# Fitting a nanobody to a cyclophilin TM1367-like domain

A phenylalanine stood out from one strand of our target, a cyclophilin TM1367-like domain-containing protein. The starting nanobody met that ring with both CDR2 and CDR3. All structures and binding outcomes here were computed, with no affinity measurement behind them.

The target: MKIRIIIGNIVMDAELNDSPTSEKIVEALPLETFFSTWGDEIYFSVPVKSVLDETAQQEVQIGDLGYWPSGNAFCVFFGPTPVSTGGKIIPASPVNIIGKVIGDATLFKKVMGERTVRVECSR

The starting nanobody: QVQLQESGGGLVQAGGSLRLSCATSTHTLDDYIMAWFRQAPGKEREFVAVLDPKFGRTDYANSVKNRFTISRDNAKNTVYLQMNSLKPEDTAVYYCAAFRRGSVGSSIESLFNWGQGTQVTVSS

A model of the two together, with the target as the first chain:
């Protein structure tokens, strides 16, 4: 499923996989909500409850989209988090991988001062 | 919906300090993201500080970074904004705001529950 993640003047294309968590997120789109930051990660709570599944990872890559069960949160990773070491990007705890950004995810660094995010399906 | 009551505003000289308080009606502050916004005359409401109480995470607008501190007192379900090194441009009505986790909406105003506001005036 193709989606857009919109923060301020940045419109970032992304693709959700077909995992059970991703399907629940698609059902909640479009959404607009408040986001938080944690290092080079943005995250925001979504009205989706899910548990860790086969997509769960303890390390992520730039451009990964995650679902963090502890916060019921959609996560976008675009660089190191405060607990990242050795060139690895480490979330606070394991996240389900729900998709990836299409393009340069580090552009999200430019809009970390914004406070709202919109996510919508794109065709 | 959570009820919010701000206090602690007033008149202060530049370089001074104030502590704002936000009493909340919830016994489960961890269900919320707590924030302070401000609105100066003729300007849009702007973000000041945010606390994610569940994970102990904070963030600040660049204009207040290193001068303002958001914190909580779990025993009283109260959120604070400590404002140091105040400048005339900090003059505004300060609003406490609560965002329930998982809420969605189309604007900051609709996403948060808002307090009544407290006036802060910084004289030169």
């Amino acid at each position: 499923m193709k989606i857009r993640i919109i923060i301020g003047n940045i419109v970032m294309d992304a693709e959700l996989n077909d995992s059970p968590t991703s399907e629940k997120i698609v059902e909640a789109l479009p959404l607009e909500t408040f986001f938080s930051t944690w290092g080079d990660e943005i995250y925001f709570s979504v009205p989706v409850k899910s548990v860790l599944d086969e997509t769960a990872q303890q390390e992520v890559q730039i451009g990964d989209l995650g679902y963090w069960p502890s916060g019921n949160a959609f996560c976008v990773f675009f660089g190191p988090t405060p607990v990242s070491t050795g060139g690895k990007i480490i979330p606070a705890s394991p996240v389900n991988i729900i998709g990836k950004v299409i393009g340069d995810a580090t552009l999200f660094k430019k809009v970390m001062g914004e406070r709202t995010v919109r996510v919508e399906c794109s065709r | 919906q959570v009820q919010l009551q701000e206090s602690g505003g007033g008149l202060v000289q530049a370089g001074g300090s104030l502590r704002l308080s936000c009493a909340t009606s919830t016994h489960t502050l961890d269900d919320y993201i707590m924030a302070w916004f401000r609105q100066a005359p003729g300007k849009e409401r702007e973000f000041v500080a945010v606390l994610d109480p569940k994970f102990g995470r904070t963030d600040y607008a660049n204009s207040v970074k290193n001068r303002f501190t958001i914190s909580r007192d779990n025993a009283k379900n109260t959120v604070y904004l400590q404002m140091n090194s105040l400048k005339p441009e900090d003059t505004a009505v300060y609003y406490c705001a609560a965002f329930r986790r998982g809420s969605v909406g189309s604007s900051i105003e609709s996403l948060f529950n808002w307090g009544q506001g407290t006036q802060v005036t910084v004289s030169s």

Numbering runs sequentially along each chain, not by an antibody scheme, and our phenylalanine was target F34. Each mutant was made from the best design so far, the baseline, and compared with it.

## 1. V50N

We began in CDR2, where V50, resting against target F34, became asparagine. Set against the baseline, this mutant's predicted binding proved superior, and V50N was carried forward.

N50 only brushed target F34, S36 and R115. Binder D59 gained a hydrogen bond to the target's T37 backbone and binder L111 reached F34, while binder K54 lost its bond to target S70. Perhaps an amide suited this partly polar spot.

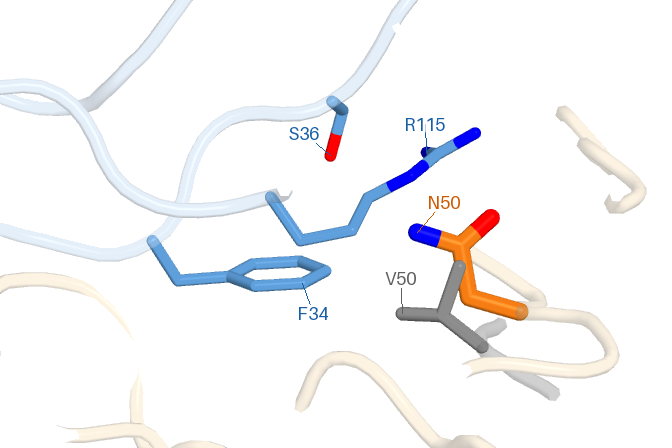
V50N beside target F34, S36 and R115, with the old side chain gray, the new one orange and target residues blue. The close-ups each come from a single predicted structure, whose polar contacts are dashed; the text counts only contacts that most of the models share.

## 2. I108G

In CDR3, I108 lay against target R115 and T116. Its replacement with glycine left the nanobody a much weaker predicted binder.

G108 merely grazed target E32, and binder L111 left target F34, although binder N50 settled against it. Losing the side chain probably removed useful packing and may have loosened the loop.

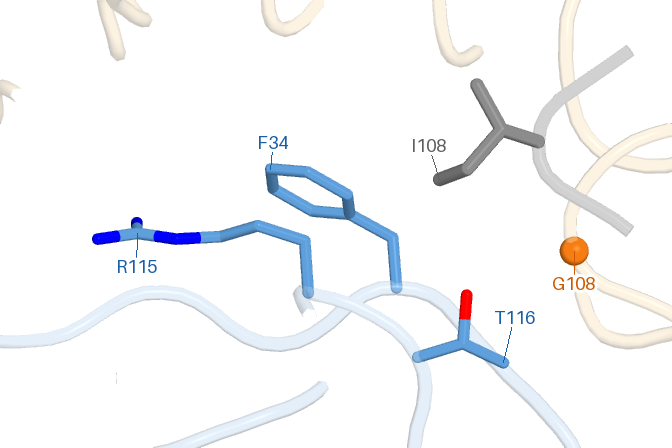
I108G with target F34, R115 and T116.

## 3. F55N and R57K

Both replacements fell in CDR2. F55 covered target W68, S70 and G71, while R57 lay against target W38 and Y43, hydrogen-bonding to the latter. The pair yielded a binder expected to grip far less firmly than the baseline.

The mutant could not be placed reliably. Losing either the aromatic ring or arginine's flat guanidinium group could have been responsible.

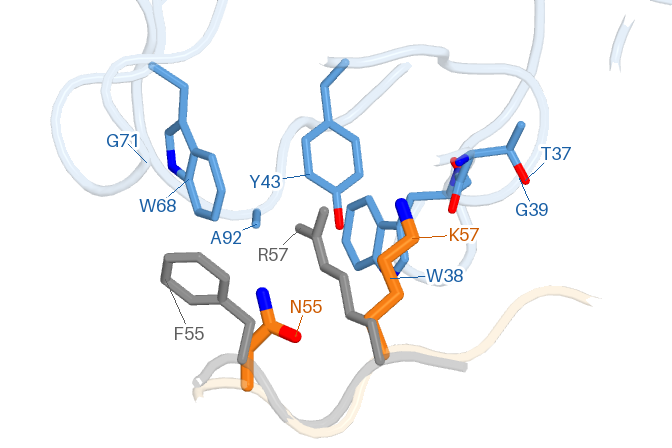
F55N and R57K laid onto the baseline pose, near target W38, Y43, W68 and G71.

## 4. D52N

D52, also in CDR2, just skimmed target Y43. With asparagine in its place, the binder fell far short of the baseline in modelled binding.

No dependable pose emerged, and so faint a contact hardly explains that. Since the side chain kept its size, the carboxylate may have been helping to organize the loop.

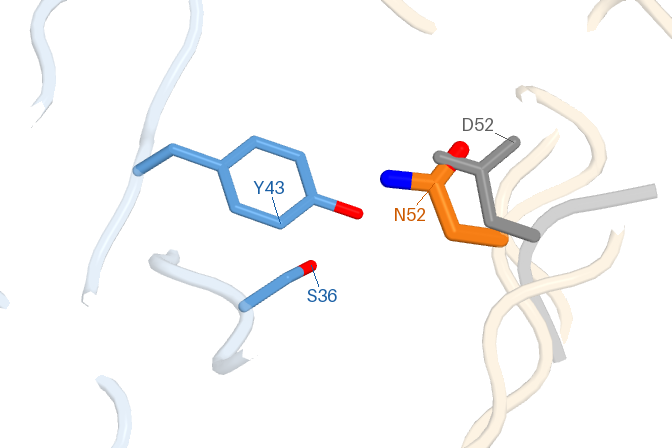
D52N overlaid on the baseline pose, with target S36 and Y43.

## 5. R57W and V104W

Tryptophan replaced both R57, the CDR2 partner of target W38 and Y43, and V104, which met target L31 from CDR3. The predicted verdict was a large loss.

The binding geometry was left uncertain. Either ring may have been too bulky, and tryptophan would not reproduce arginine's charge.

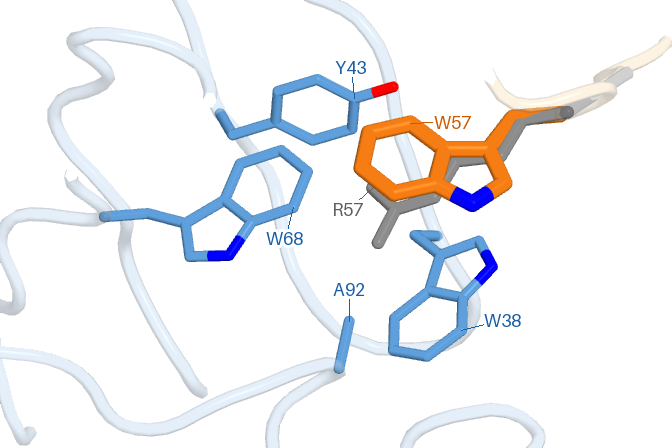
R57W laid onto the baseline pose, among target W38, Y43, W68 and A92.

## 6. I33D and F99N

Binder I33 in CDR1 and F99 in CDR3 both leaned on target F34. With aspartate and asparagine in their places, the mutant was predicted to underperform the baseline.

Both new residues scarcely reached F34, and binder R57 lost its hydrogen bond to target Y43. Binder F47 and N50 closed on F34, and binder G102 gained a backbone bond to target S45, but these apparently could not make up for the lost hydrophobic cover.

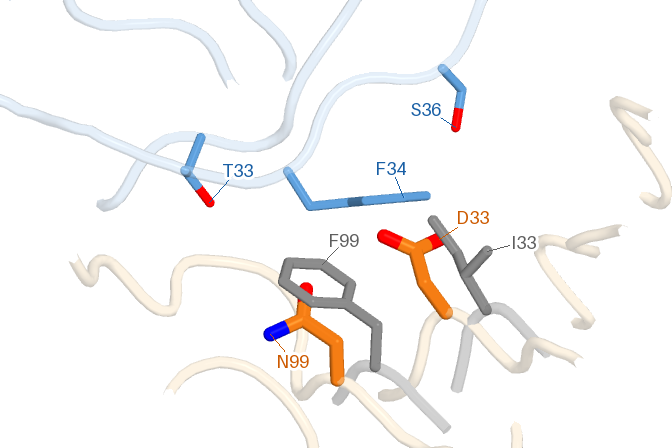
I33D and F99N beside target T33, F34 and S36.

## 7. S106F and L111S

Within CDR3, S106 lightly touched target E32, and L111 sat on target T33 and F34. When the S106F and L111S mutant was set against the baseline, its computed binding was inferior.

F106 still only grazed E32, and S111 held no lasting contact. Binder D52 took over from R57 in hydrogen-bonding to target Y43. Plausibly, the leucine's packing was lost while the new ring offered little in return, though neither replacement was tested alone.

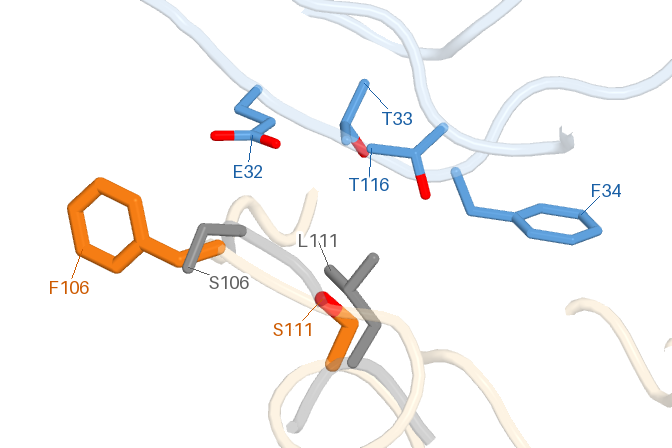
S106F and L111S with target E32, T33, F34 and T116.

## 8. R57S

Here binder R57, lying against target W38 and Y43, was changed on its own. Serine left the nanobody a far weaker binder in the prediction.

No trustworthy pose was found. This isolated the arginine's importance: its long, cationic side chain likely suited those aromatic rings and reached a hydrogen bond that serine could not.

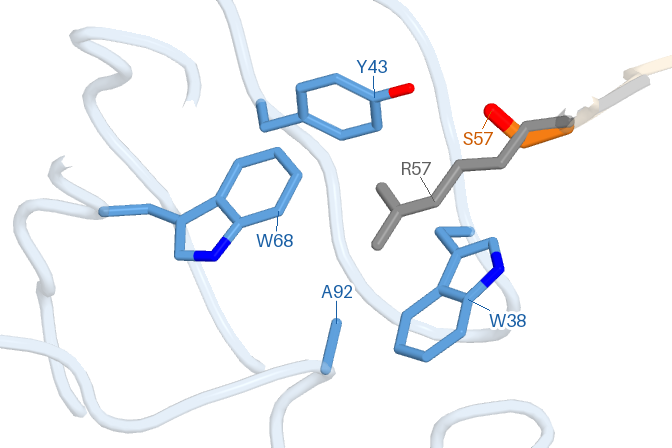
R57S overlaid on the baseline pose, with target W38, Y43, W68 and A92.

## 9. G102Q

G102 in CDR3 made only glancing contact with target S45. In the glutamine mutant, predicted binding was sharply diminished.

Its placement was unreliable, so contacts offer no explanation. The loop may have needed glycine's backbone freedom, or lacked room for a side chain.

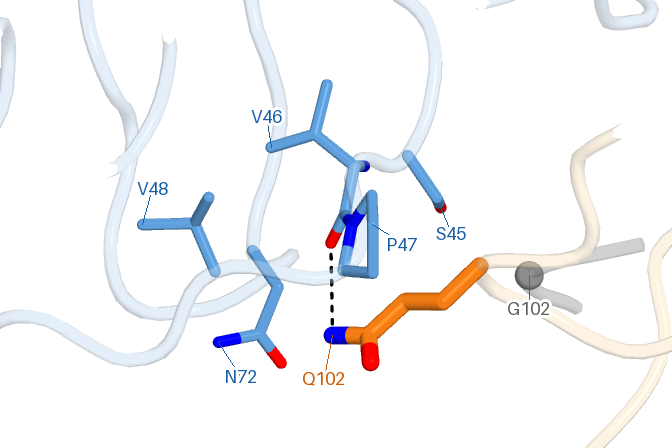
G102Q near target S45, V46 and P47.

## 10. D59E and F99L

In CDR2, D59 hydrogen-bonded to target T37 and formed a salt bridge with target R115; in CDR3, F99 rested on target F34. Glutamate and leucine yielded a binder predicted to grip more firmly, and both joined V50N in the baseline.

E59 gave up the salt bridge, kept the bonds to T37's side chain and backbone, and packed against target S36 and T37. L99 stayed on F34, though binder L111 left it. Binder K54 regained target S70, and binder V104 regained target P47. The longer acid may have fitted the strand better while leucine preserved hydrophobic contact, but the credit belongs to the pair.

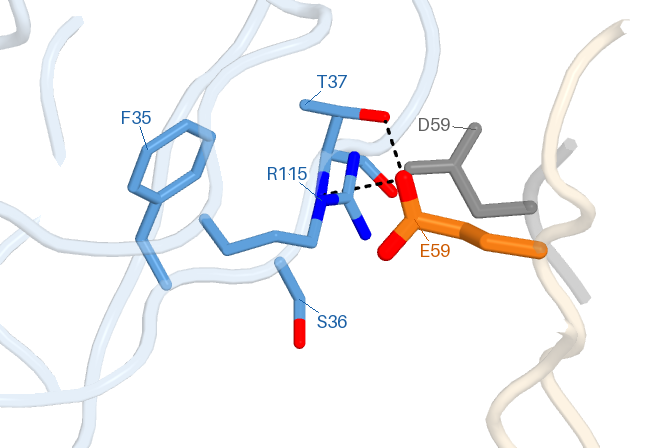
D59E with target F35, S36, T37 and R115.

## 11. I33Y and V104Y

By now I33 in CDR1 only brushed target F34, while V104 in CDR3 nestled against target L31 and P47. Both became tyrosine, and the computed verdict was a heavy loss.

The complex had no convincing arrangement. Crowding by either larger side chain is a reasonable guess.

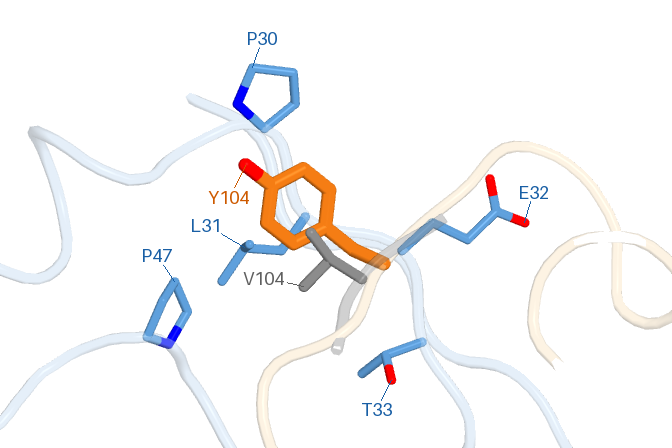
V104Y among target P30, L31, E32, T33 and P47.

## 12. V104A and I108V

These replacements trimmed CDR3, where V104 touched target L31 and P47, and I108 touched target F34 and T116. With both in place, the binder was predicted to lag far behind the baseline.

Yet A104 kept its partners, and V108 even added target E32 and T33, while binder L99 came off F34. The contacts do not readily explain so large a drop; smaller side chains may have packed less snugly.

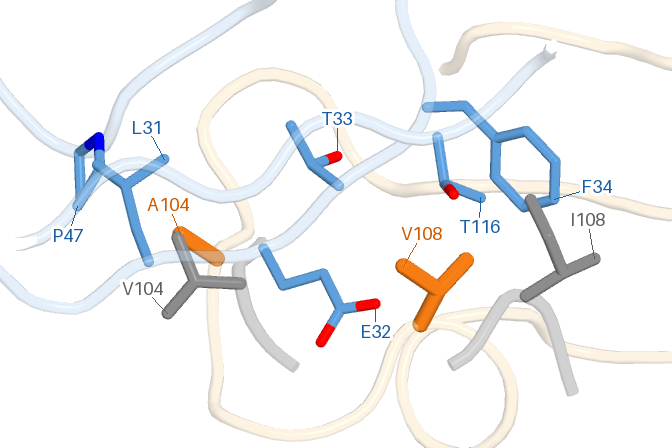
V104A and I108V near target L31, F34, P47 and T116, with the old binder laid onto the new pose.

## 13. N50G and R101D

N50 in CDR2 now lay on target F34, and R101 in CDR3 skimmed target S45. Compared with the baseline, the mutant carrying glycine and aspartate there showed greatly inferior predicted binding.

It could not be positioned with confidence. A gap beside F34, the charge reversal in CDR3, or both might have been to blame.

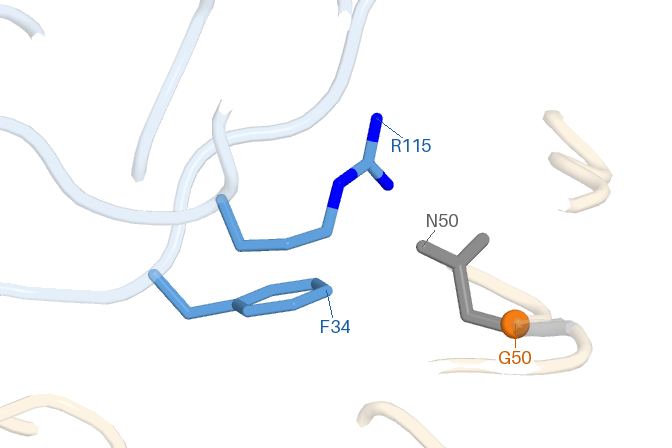
N50G laid onto the baseline pose, beside target F34 and R115.

## 14. R57T and S106T

Threonine replaced CDR2's R57, still against target W38 and Y43, and CDR3's S106, at the fringe of target E32. This left a binder expected to be much weaker.

The pose was unresolved. Given R57S, losing the arginine was probably enough, although S106T may have contributed.

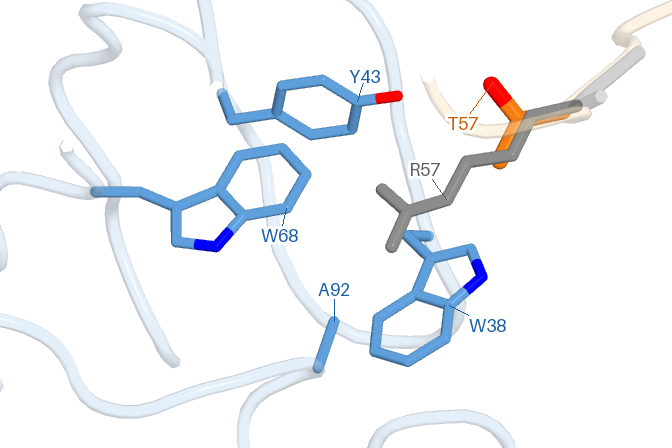
R57T overlaid on the baseline pose, with target W38, Y43, W68 and A92.

## 15. G105V

G105 in CDR3 shared a backbone-to-backbone hydrogen bond with target E32. In the valine mutant, modelled binding was severely diminished.

No reliable structure resulted. A branched side chain may have obstructed the close approach, or the backbone shape, that this bond required.

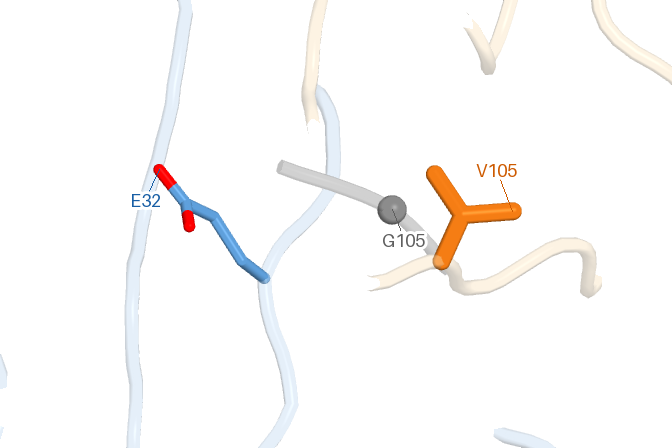
G105V beside target E32.

## What this target wants from a binder

The best design carried V50N, D59E and F99L. It had a confidently modelled interface and was predicted to bind far better than the start.

Its sequence: QVQLQESGGGLVQAGGSLRLSCATSTHTLDDYIMAWFRQAPGKEREFVANLDPKFGRTEYANSVKNRFTISRDNAKNTVYLQMNSLKPEDTAVYYCAALRRGSVGSSIESLFNWGQGTQVTVSS

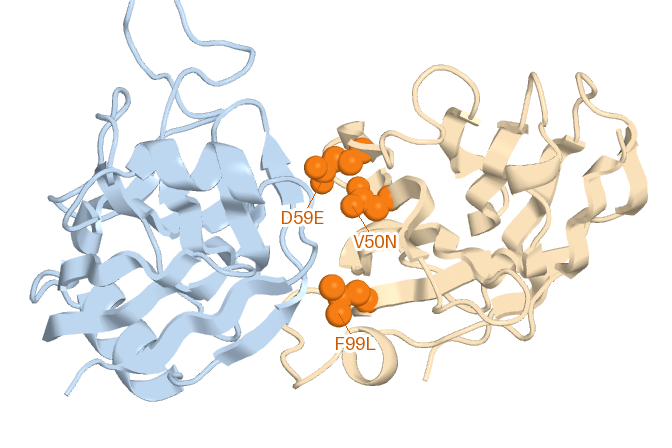
The whole final complex, target pale blue and binder pale orange, with the V50N, D59E and F99L side chains as orange spheres.

Around target F34, the predictions favored hydrophobic cover from binder F47 in the framework and L99, I108 and F112 in CDR3, with asparagine preferred to valine at binder position 50. Nearby, binder L111 covered target T33, and binder V104 met target L31 and P47. The backbones of binder S103 and G105 bonded to target T33 and E32, respectively.

In CDR2, they favored arginine at 57 against target W38 and Y43, and aspartate over asparagine at 52. The best design also kept aromatic F55 on target W68, S70 and G71, with K54 bonding to target S70 and glutamate at 59 bonding to target T37.

The predictions argued against replacing binder R57, stripping the side chain from I108, or adding bulk at G102 or G105. Less certainly, because the replacements came paired, they disfavored small polar residues at binder 33, 55, 99 and 111, and resizing V104. Finally, as binder D52 and G102 showed, a residue that hardly met the target was not necessarily free to change.